# Fitting a nanobody to a DUF4365 domain-containing protein

A surface that mixes charged groups, exposed backbone and hydrophobic side chains poses a double problem: a binder must cover the nonpolar parts while replacing the hydrogen bonds that polar groups would otherwise make with water. The target here, a DUF4365 domain-containing protein from Flavobacteriaceae, presented such a surface to a nanobody. All structures and effects described were computed predictions, and real binding may differ.

Target sequence: MSSLIIDFLKSELKNFYLELTTKIDGREEVDFLIGDNQLYLQSIDLDTTQRSIKISKQDLGGLKDNLFVALVLIIDKEPRVVYLIPSKHLSHSDSNVFKENEVSLIPSLCNWEIKIFSNGLDELEMYTISNQIEKLR

Starting nanobody: QVQLAETGGGLVQPGGARTLSCAASESVHSFVLMGWYRQAPGKPRELVAEINLSSNTNYGDSLKGRFTISRDNAANTVNLQMNNLAPEDTALYYCNAEGIIDRILGSYWGQGTQVTVSS

Backbone model:
């Protein structure tokens, strides 16, 4: 599955003349580059009951202008959708998509949550590659 | 254009039961996810139940034991069986369907059907 996800992401980015490369000293299958921009790759399998992902704040690090979460939706056993989410958008309050979860005294359990519920899908539309492309050039 | 039509709403006494139905203008198998949301006055819209292509279901908090979502292929509907209804279940219930359009996961909404649980 993870090679299919990476190949799908590469193919989708190539349609916009963007090249996905590996990050030196990055986590395998997670950390990538598009030029000077960093990607943190995540996927969600909508064939399961899962409707959100949680990204450890320790794993992601600080929110930056050049850091994006690449979220790939798996539907009917295939990667089908890519969202490119600026990491600074993860902290947006009053969202149907983004939630900050703090776990007192356990920093490793503190996370940014991305929800894929029907009431947030219009909000997610801004994160298509075409809508985010200007930030990546 | 996708059209969704809800039926089955109305007035229900506490402890009663009701089945909501959502008819779609497309086959119910054309959507990757179909479900029900509800909104009570002055409250945000919340998930009630959803069912995906693999027939896996997801329910809103504390609703799973009383509410059941299912597909009815013969009727081309997605149904919500609601049991043991209480006044806090009073809301406008919306059918929702999700599909892929131009590499985007998009959603379609019905107009809603009112369920009122009154003493």
């Amino acid at each position: 599955m993870s090679s299919l996800i990476i190949d799908f992401l590469k193919s989708e980015l190539k349609n916009f003349y963007l090249e996905l490369t590996t990050k030196i000293d990055g986590r395998e299958e997670v950390d990538f580059l598009i030029g000077d921009n960093q990607l943190y790759l995540q996927s969600i399998d909508l064939d399961t009951t899962q409707r959100s992902i949680k990204i450890s704040k320790q794993d992601l690090g600080g929110l930056k202008d050049n850091l994006f979460v690449a979220l790939v939706l798996i539907i009917d056993k295939e990667p089908r959708v890519v969202y490119l989410i600026p990491s600074k958008h993860l902290s947006h309050s009053d969202s149907n998509v983004f939630k900050e979860n703090e776990v007192s005294l356990i920093p490793s359990l503190c996370n940014w949550e991305i929800k894929i519920f029907s009431n947030g899908l219009d909000e997610l539309e801004m994160y298509t590659i075409s809508n985010q492309i200007e930030k990546l050039r | 254009q996708v059209q969704l039509a809800e039926t089955g709403g109305g007035l229900v006494q506490p402890g009663g039961a009701r089945t909501l139905s959502c008819a779609a203008s497309e086959s119910v198998h054309s959507f990757v996810l179909m479900g029900w949301y509800r909104q009570a006055p002055g409250k945000p819209r919340e998930l009630v139940a959803e069912i995906n292509l693999s027939s896996n279901t997801n329910y809103g908090d504390s609703l799973k034991g009383r509410f059941t979502i299912s597909r009815d292929n013969a009727a081309n509907t997605v149904n919500l069986q609601m049991n043991n209804l209480a006044p806090e279940d009073t809301a406008l219930y919306y059918c929702n369907a999700e599909g892929i359009i131009d590499r985007i996961l998009g959603s379609y909404w019905g107009q809603g059907t009112q369920v009122t649980v009154s003493s």

Numbering runs sequentially along each chain, without an antibody scheme. Each mutant was made from the template, the best design up to that point. CDR1, CDR2 and CDR3 are the binder's variable loops.

## V32->M and S107->T

The first mutant combined V32->M in CDR1 with S107->T in CDR3. The valine had rested against target I75, while the serine grazed target S118 and L121. Together, the substitutions were expected to lower affinity sharply. No reliable binding pose emerged. Both side chains grew, so crowding was possible, but neither could be blamed alone.

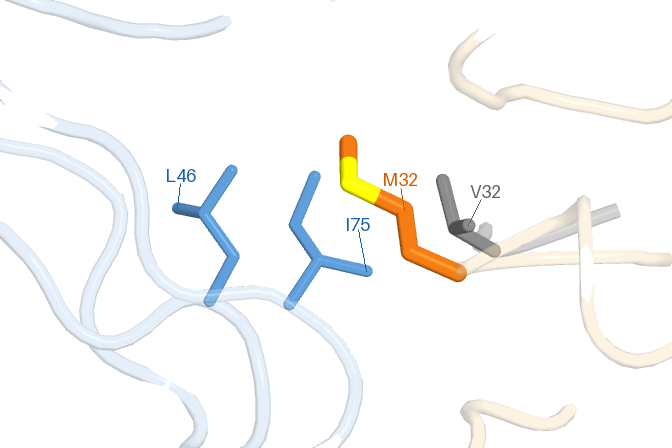
V32->M, with the old side chain in gray, the new one in orange, and target L46 and I75 in blue. Each close-up shows one of several predicted models, with close polar atoms joined by dashes; some don't hold up in repeat predictions, and the text doesn't count them.

## E50->P and N56->R

In CDR2, E50->P replaced a glutamate salt-bridged to target R51, and N56->R an asparagine hydrogen-bonded to the backbone of target D47. There was reason to expect much weaker binding. The complex could not be modelled with confidence. Removing an acid and adding a base near an arginine may have been costly, and proline could also have distorted the backbone.

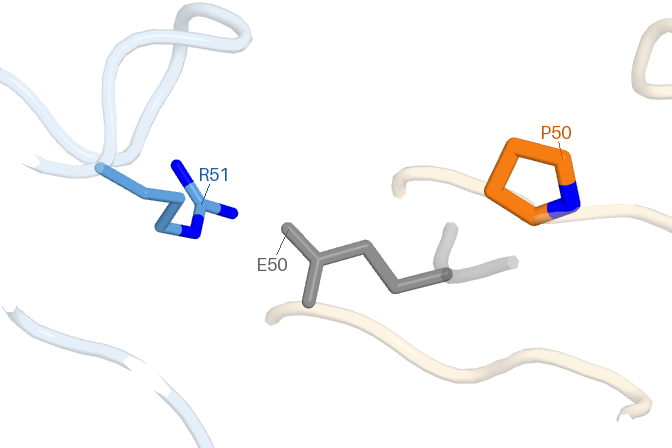
E50->P beside target R51.

## L105->V

L105->V shortened a CDR3 leucine that lay against target L73 and L121. The substitution was predicted to make binding far weaker, and the nanobody's placement became uncertain. Valine is also hydrophobic, so the patch probably needed leucine's reach or shape as well.

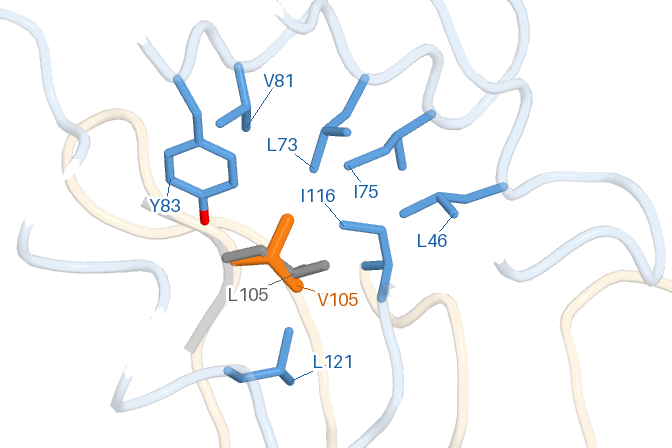
L105->V among target L46, L73, I75, V81, Y83, I116 and L121.

## E50->Y and L105->T

E50->Y replaced the binder's acidic partner for target R51, and L105->T the leucine touching target L73 and L121. In predicted binding, this mutant was severely impaired, with no dependable pose. Loss of the charge pair and of nonpolar bulk could each have contributed. The starting design remained the template.

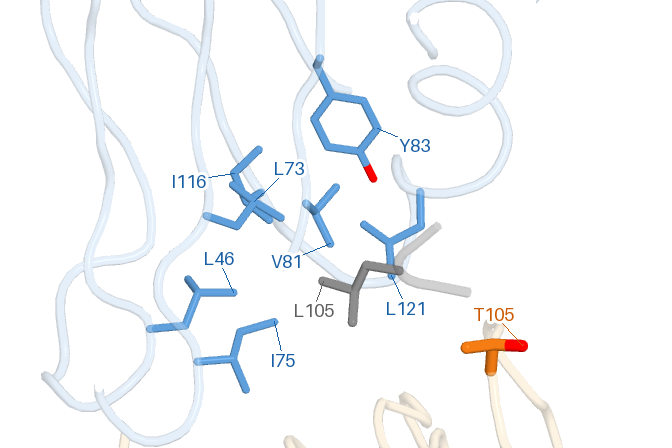
L105->T laid onto the template's pose, near target L73, Y83 and L121.

## L33->Y

L33->Y exchanged a CDR1 leucine that leaned on target R51. The mutant's predicted grip was much tighter than before. Tyrosine kept that contact, reached target L46 and hydrogen-bonded to the backbone of target T48. Nearby, binder V32 met target L46, binder S54 bonded to the backbone of target D47, and binder E50 shifted its packing from target R51 to F117. A better fit along this target loop plausibly helped in this background, and Y33 was carried forward.

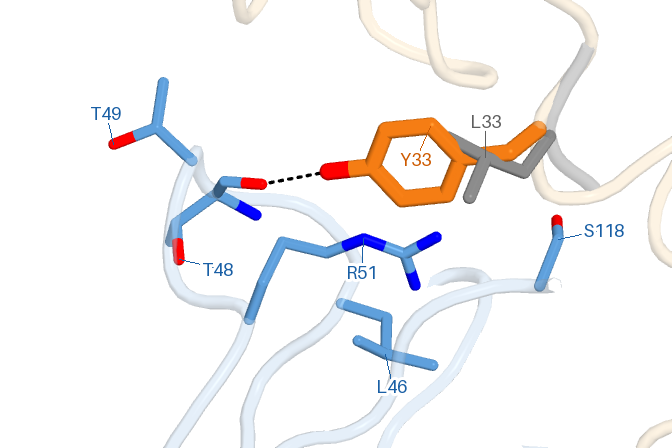
L33->Y with target L46, T48, T49, R51 and S118.

## L53->K

L53->K placed a charge in CDR2, where leucine had only brushed target I75 and D76. The substitution was expected to raise affinity. Lysine lay against target D76 and formed a salt bridge, suggesting that a flexible cation suited this acidic loop better than a hydrocarbon. K53 joined the template.

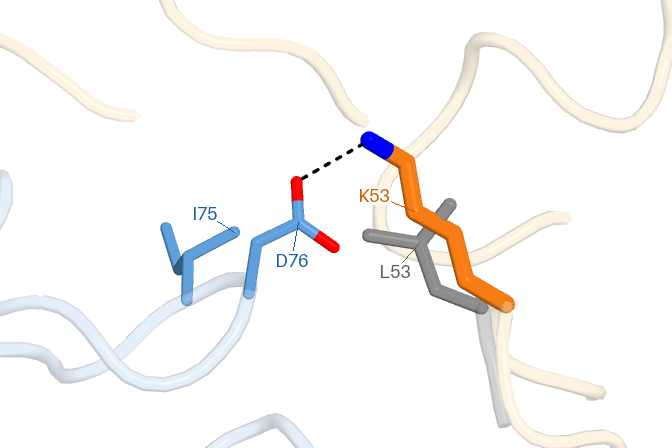
L53->K beside target I75 and D76.

## I100->V and S107->I

In CDR3, I100->V trimmed a residue touching target I75 and R80, while S107->I enlarged one touching target S118. There was reason to expect far weaker binding. The valine met target R80 and V81, and the new isoleucine target S118 and L121, but the pose shifted. Binder Y33 lost its hold on target T48 and R51, and binder Y37 its hydrogen bond to the backbone of target S118. Added bulk may have displaced the nanobody, although this pair alone could not establish the cause.

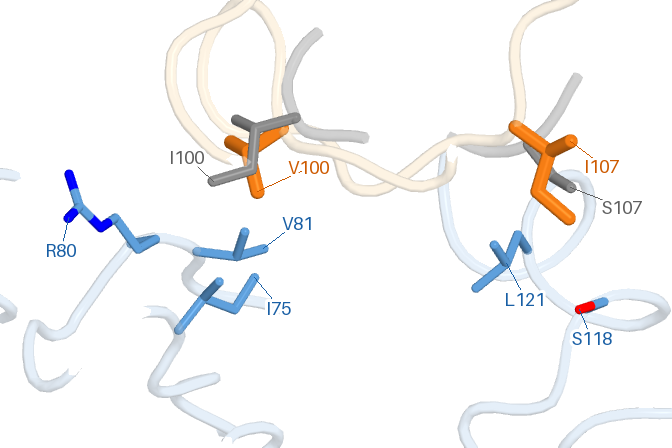
I100->V and S107->I with target I75, R80, V81, S118 and L121.

## L105->D

L105->D replaced the binder leucine that contacted target L73 and L121 and, through its backbone, hydrogen-bonded to target Y83. The change was predicted to make binding much weaker, and no trustworthy pose remained. Like valine and threonine, aspartate probably filled the space poorly, with the added cost of burying a charge.

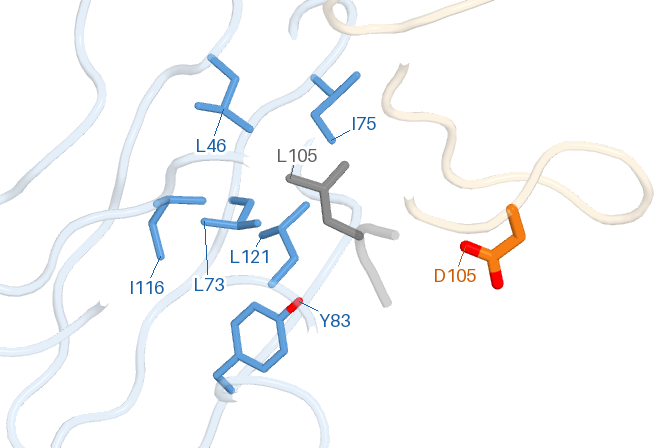
L105->D laid onto the template's pose, near target L73, Y83 and L121.

## E98->D and G106->R

E98->D shortened a CDR3 glutamate that paired with target R51, hydrogen-bonded to target S118 and touched target L121. G106->R replaced a glycine that scarcely reached the same leucine. In predicted binding, this mutant was improved.

Aspartate kept the glutamate's contacts except a bond to the backbone of target S118, and arginine formed a salt bridge with target E125. Binder I100, R103 and W109 gained contacts with target V81, F8 and N119, respectively, while binder N56, I100 and L105 lost those with target T48, I75 and L73. The new charge pair was a plausible benefit, but neither substitution was tested alone. Both entered the template.

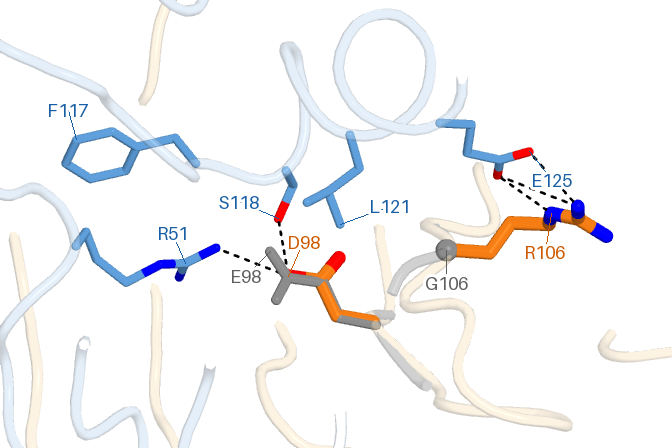
E98->D and G106->R with target R51, F117, S118, L121 and E125.

## I100->V

I100->V, now alone, removed one carbon from the binder residue resting on target R80 and V81. The modelled grip was no tighter or looser than before. Valine retained only the V81 contact. This tolerance pointed toward S107->I as the earlier liability, although the template had since changed. I100 stayed.

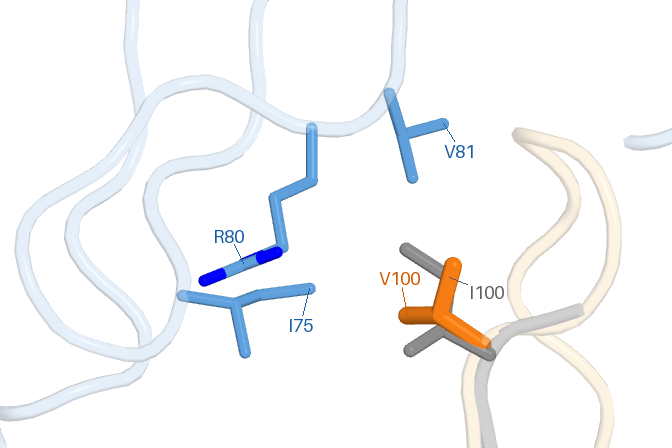
I100->V near target I75, R80 and V81.

## S54->K

S54->K lengthened a CDR2 residue in marginal contact with target D47. It was expected to leave affinity about the same and was not adopted. Lysine lay against the aspartate without forming a salt bridge, a reminder that neighboring opposite charges need not pair.

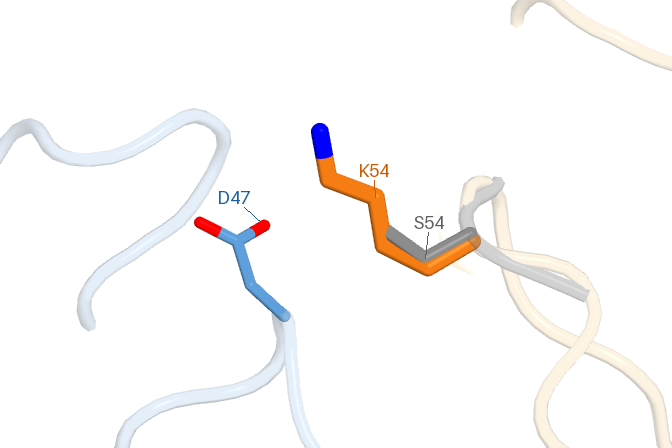
S54->K beside target D47.

## R103->K

R103->K replaced a CDR3 arginine that touched target F8 and formed a salt bridge with target E12. There was reason to expect neither stronger nor weaker binding. Lysine lost the aromatic contact but preserved the bridge, suggesting that either cation could serve. The template kept R103.

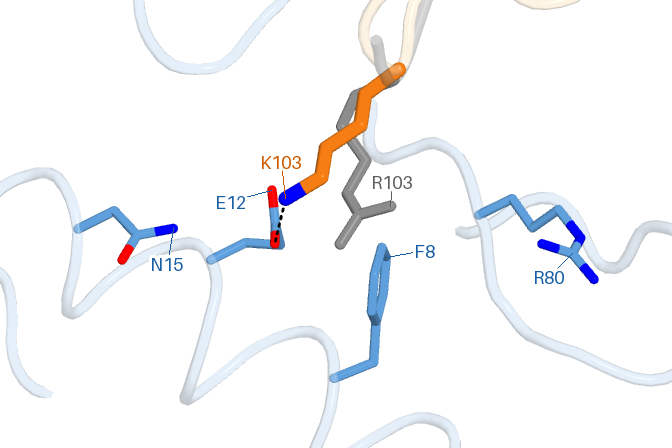
R103->K with target F8, E12, N15 and R80.

## S107->A

S107->A removed the hydroxyl from the binder serine adjoining target S118. It was predicted to make essentially no difference to binding. Alanine maintained the contact, so the hydroxyl appeared dispensable, though the template retained serine.

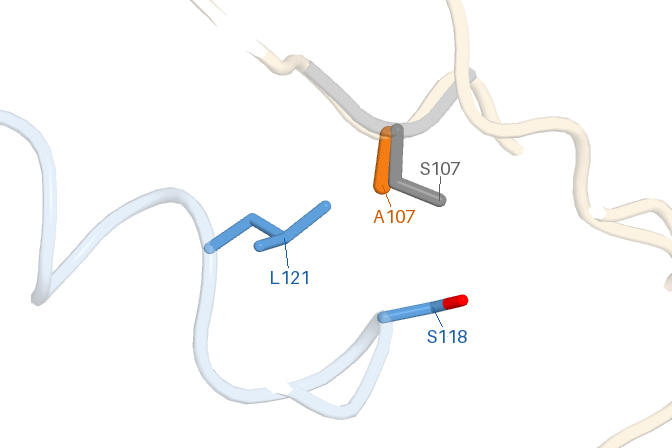
S107->A near target S118 and L121.

## S107->H

S107->H put an imidazole ring at the same binder position, against target S118. In predicted binding, this mutant was greatly impaired. Histidine touched target L121 and hydrogen-bonded to target D122, but binder W109 lost target N119, and binder I100 moved from target V81 to I75. Taken with the threonine, isoleucine and alanine mutants, this suggested a size limit that a new hydrogen bond could not offset.

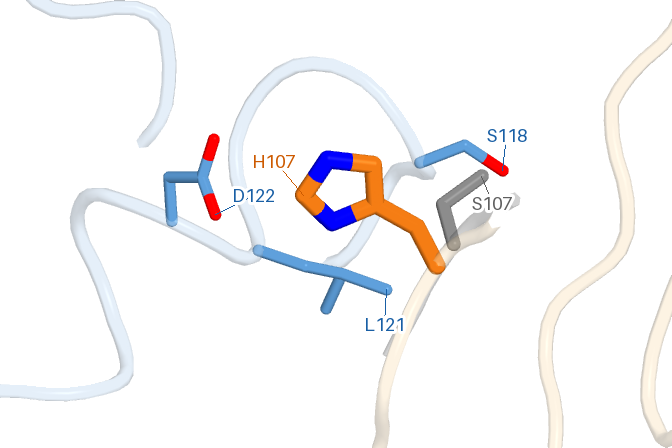
S107->H with target S118, L121 and D122.

## S55->G

S55->G removed a CDR2 side chain that had no persistent target contact. The predicted grip was about as tight as before. Glycine likewise found no partner, which probably explained the indifference, although binder I100 exchanged target V81 for I75. The template was unchanged.

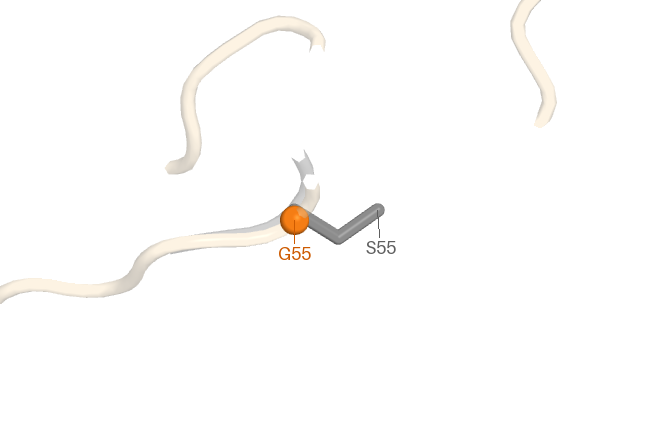
S55->G, with no target residue close enough to be drawn.

## Y33->L

Y33->L restored the original CDR1 residue in place of the tyrosine that touched target R51 and bonded to the backbone of target T48. The reversal was expected to leave affinity roughly intact. Leucine only skimmed target R51 and S118. Binder V32 lost target L46, binder D98 lost its bridge to target R51, and binder I100 regained target I75. The contacts did not explain this tolerance; perhaps the intervening substitutions had made tyrosine less necessary. Y33 was retained.

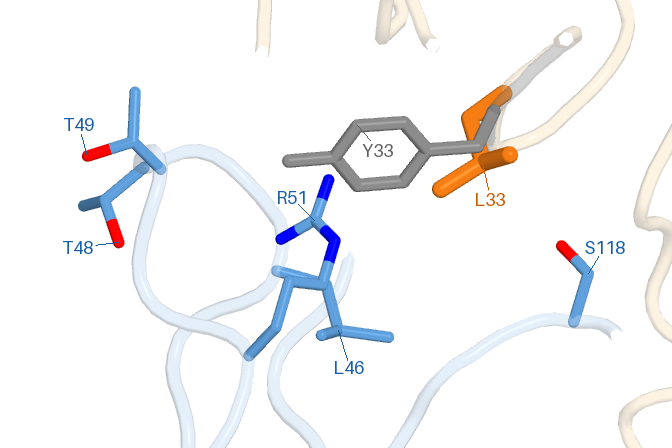
Y33->L with target L46, T48, T49, R51 and S118.

## S54->K and S107->A

S54->K and S107->A replaced two binder serines, one grazing target D47 and the other resting on target S118. There was reason to expect little change in binding. Lysine and alanine contacted those respective partners, and binder I100 added target I75. Two individually neutral substitutions thus showed no evident synergy, and neither was kept.

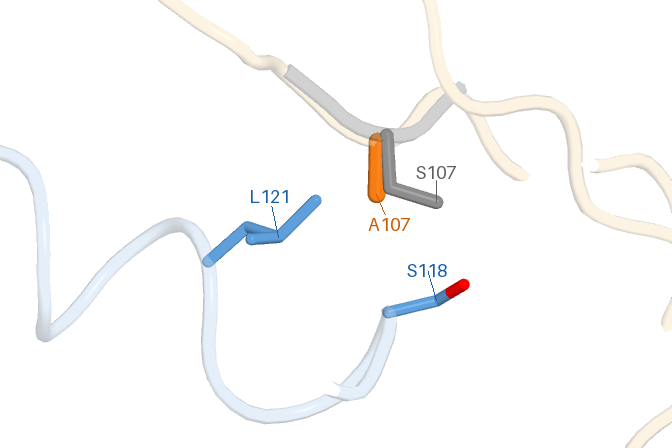
S107->A in the double mutant, near target S118 and L121.

## What the target asked of a binder

The best design carried L33->Y, L53->K, E98->D and G106->R. Its interface was modelled with confidence, and it was predicted to bind far better than the starting nanobody.

Final sequence: QVQLAETGGGLVQPGGARTLSCAASESVHSFVYMGWYRQAPGKPRELVAEINKSSNTNYGDSLKGRFTISRDNAANTVNLQMNNLAPEDTALYYCNADGIIDRILRSYWGQGTQVTVSS

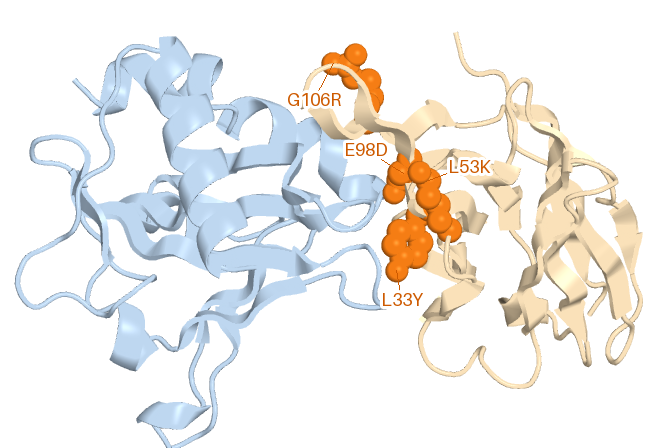
The final complex, with the target in pale blue, the binder in pale orange and side chains that differ from the start as orange spheres.

The predictions favored leucine at binder position 105, against target L121, surrounded by complementary charges. Acids at binder positions 50 and 98 faced target R51, while bases at 53, 103 and 106 paired with target D76, E12 and E125, respectively. Binder N52, N56 and N58 bonded to the target backbone from L46 to T49, and framework residues Y37 and W109 covered target S118 and N119, though none was tested individually. Tyrosine at binder position 33 helped greatly at first but was replaceable later.

Within CDR3, the predictions accepted isoleucine or valine at 100, arginine or lysine at 103, and serine or alanine at 107. They disfavored shorter or polar residues at 105 and every mutant that enlarged 107, as well as both double mutants that removed binder E50.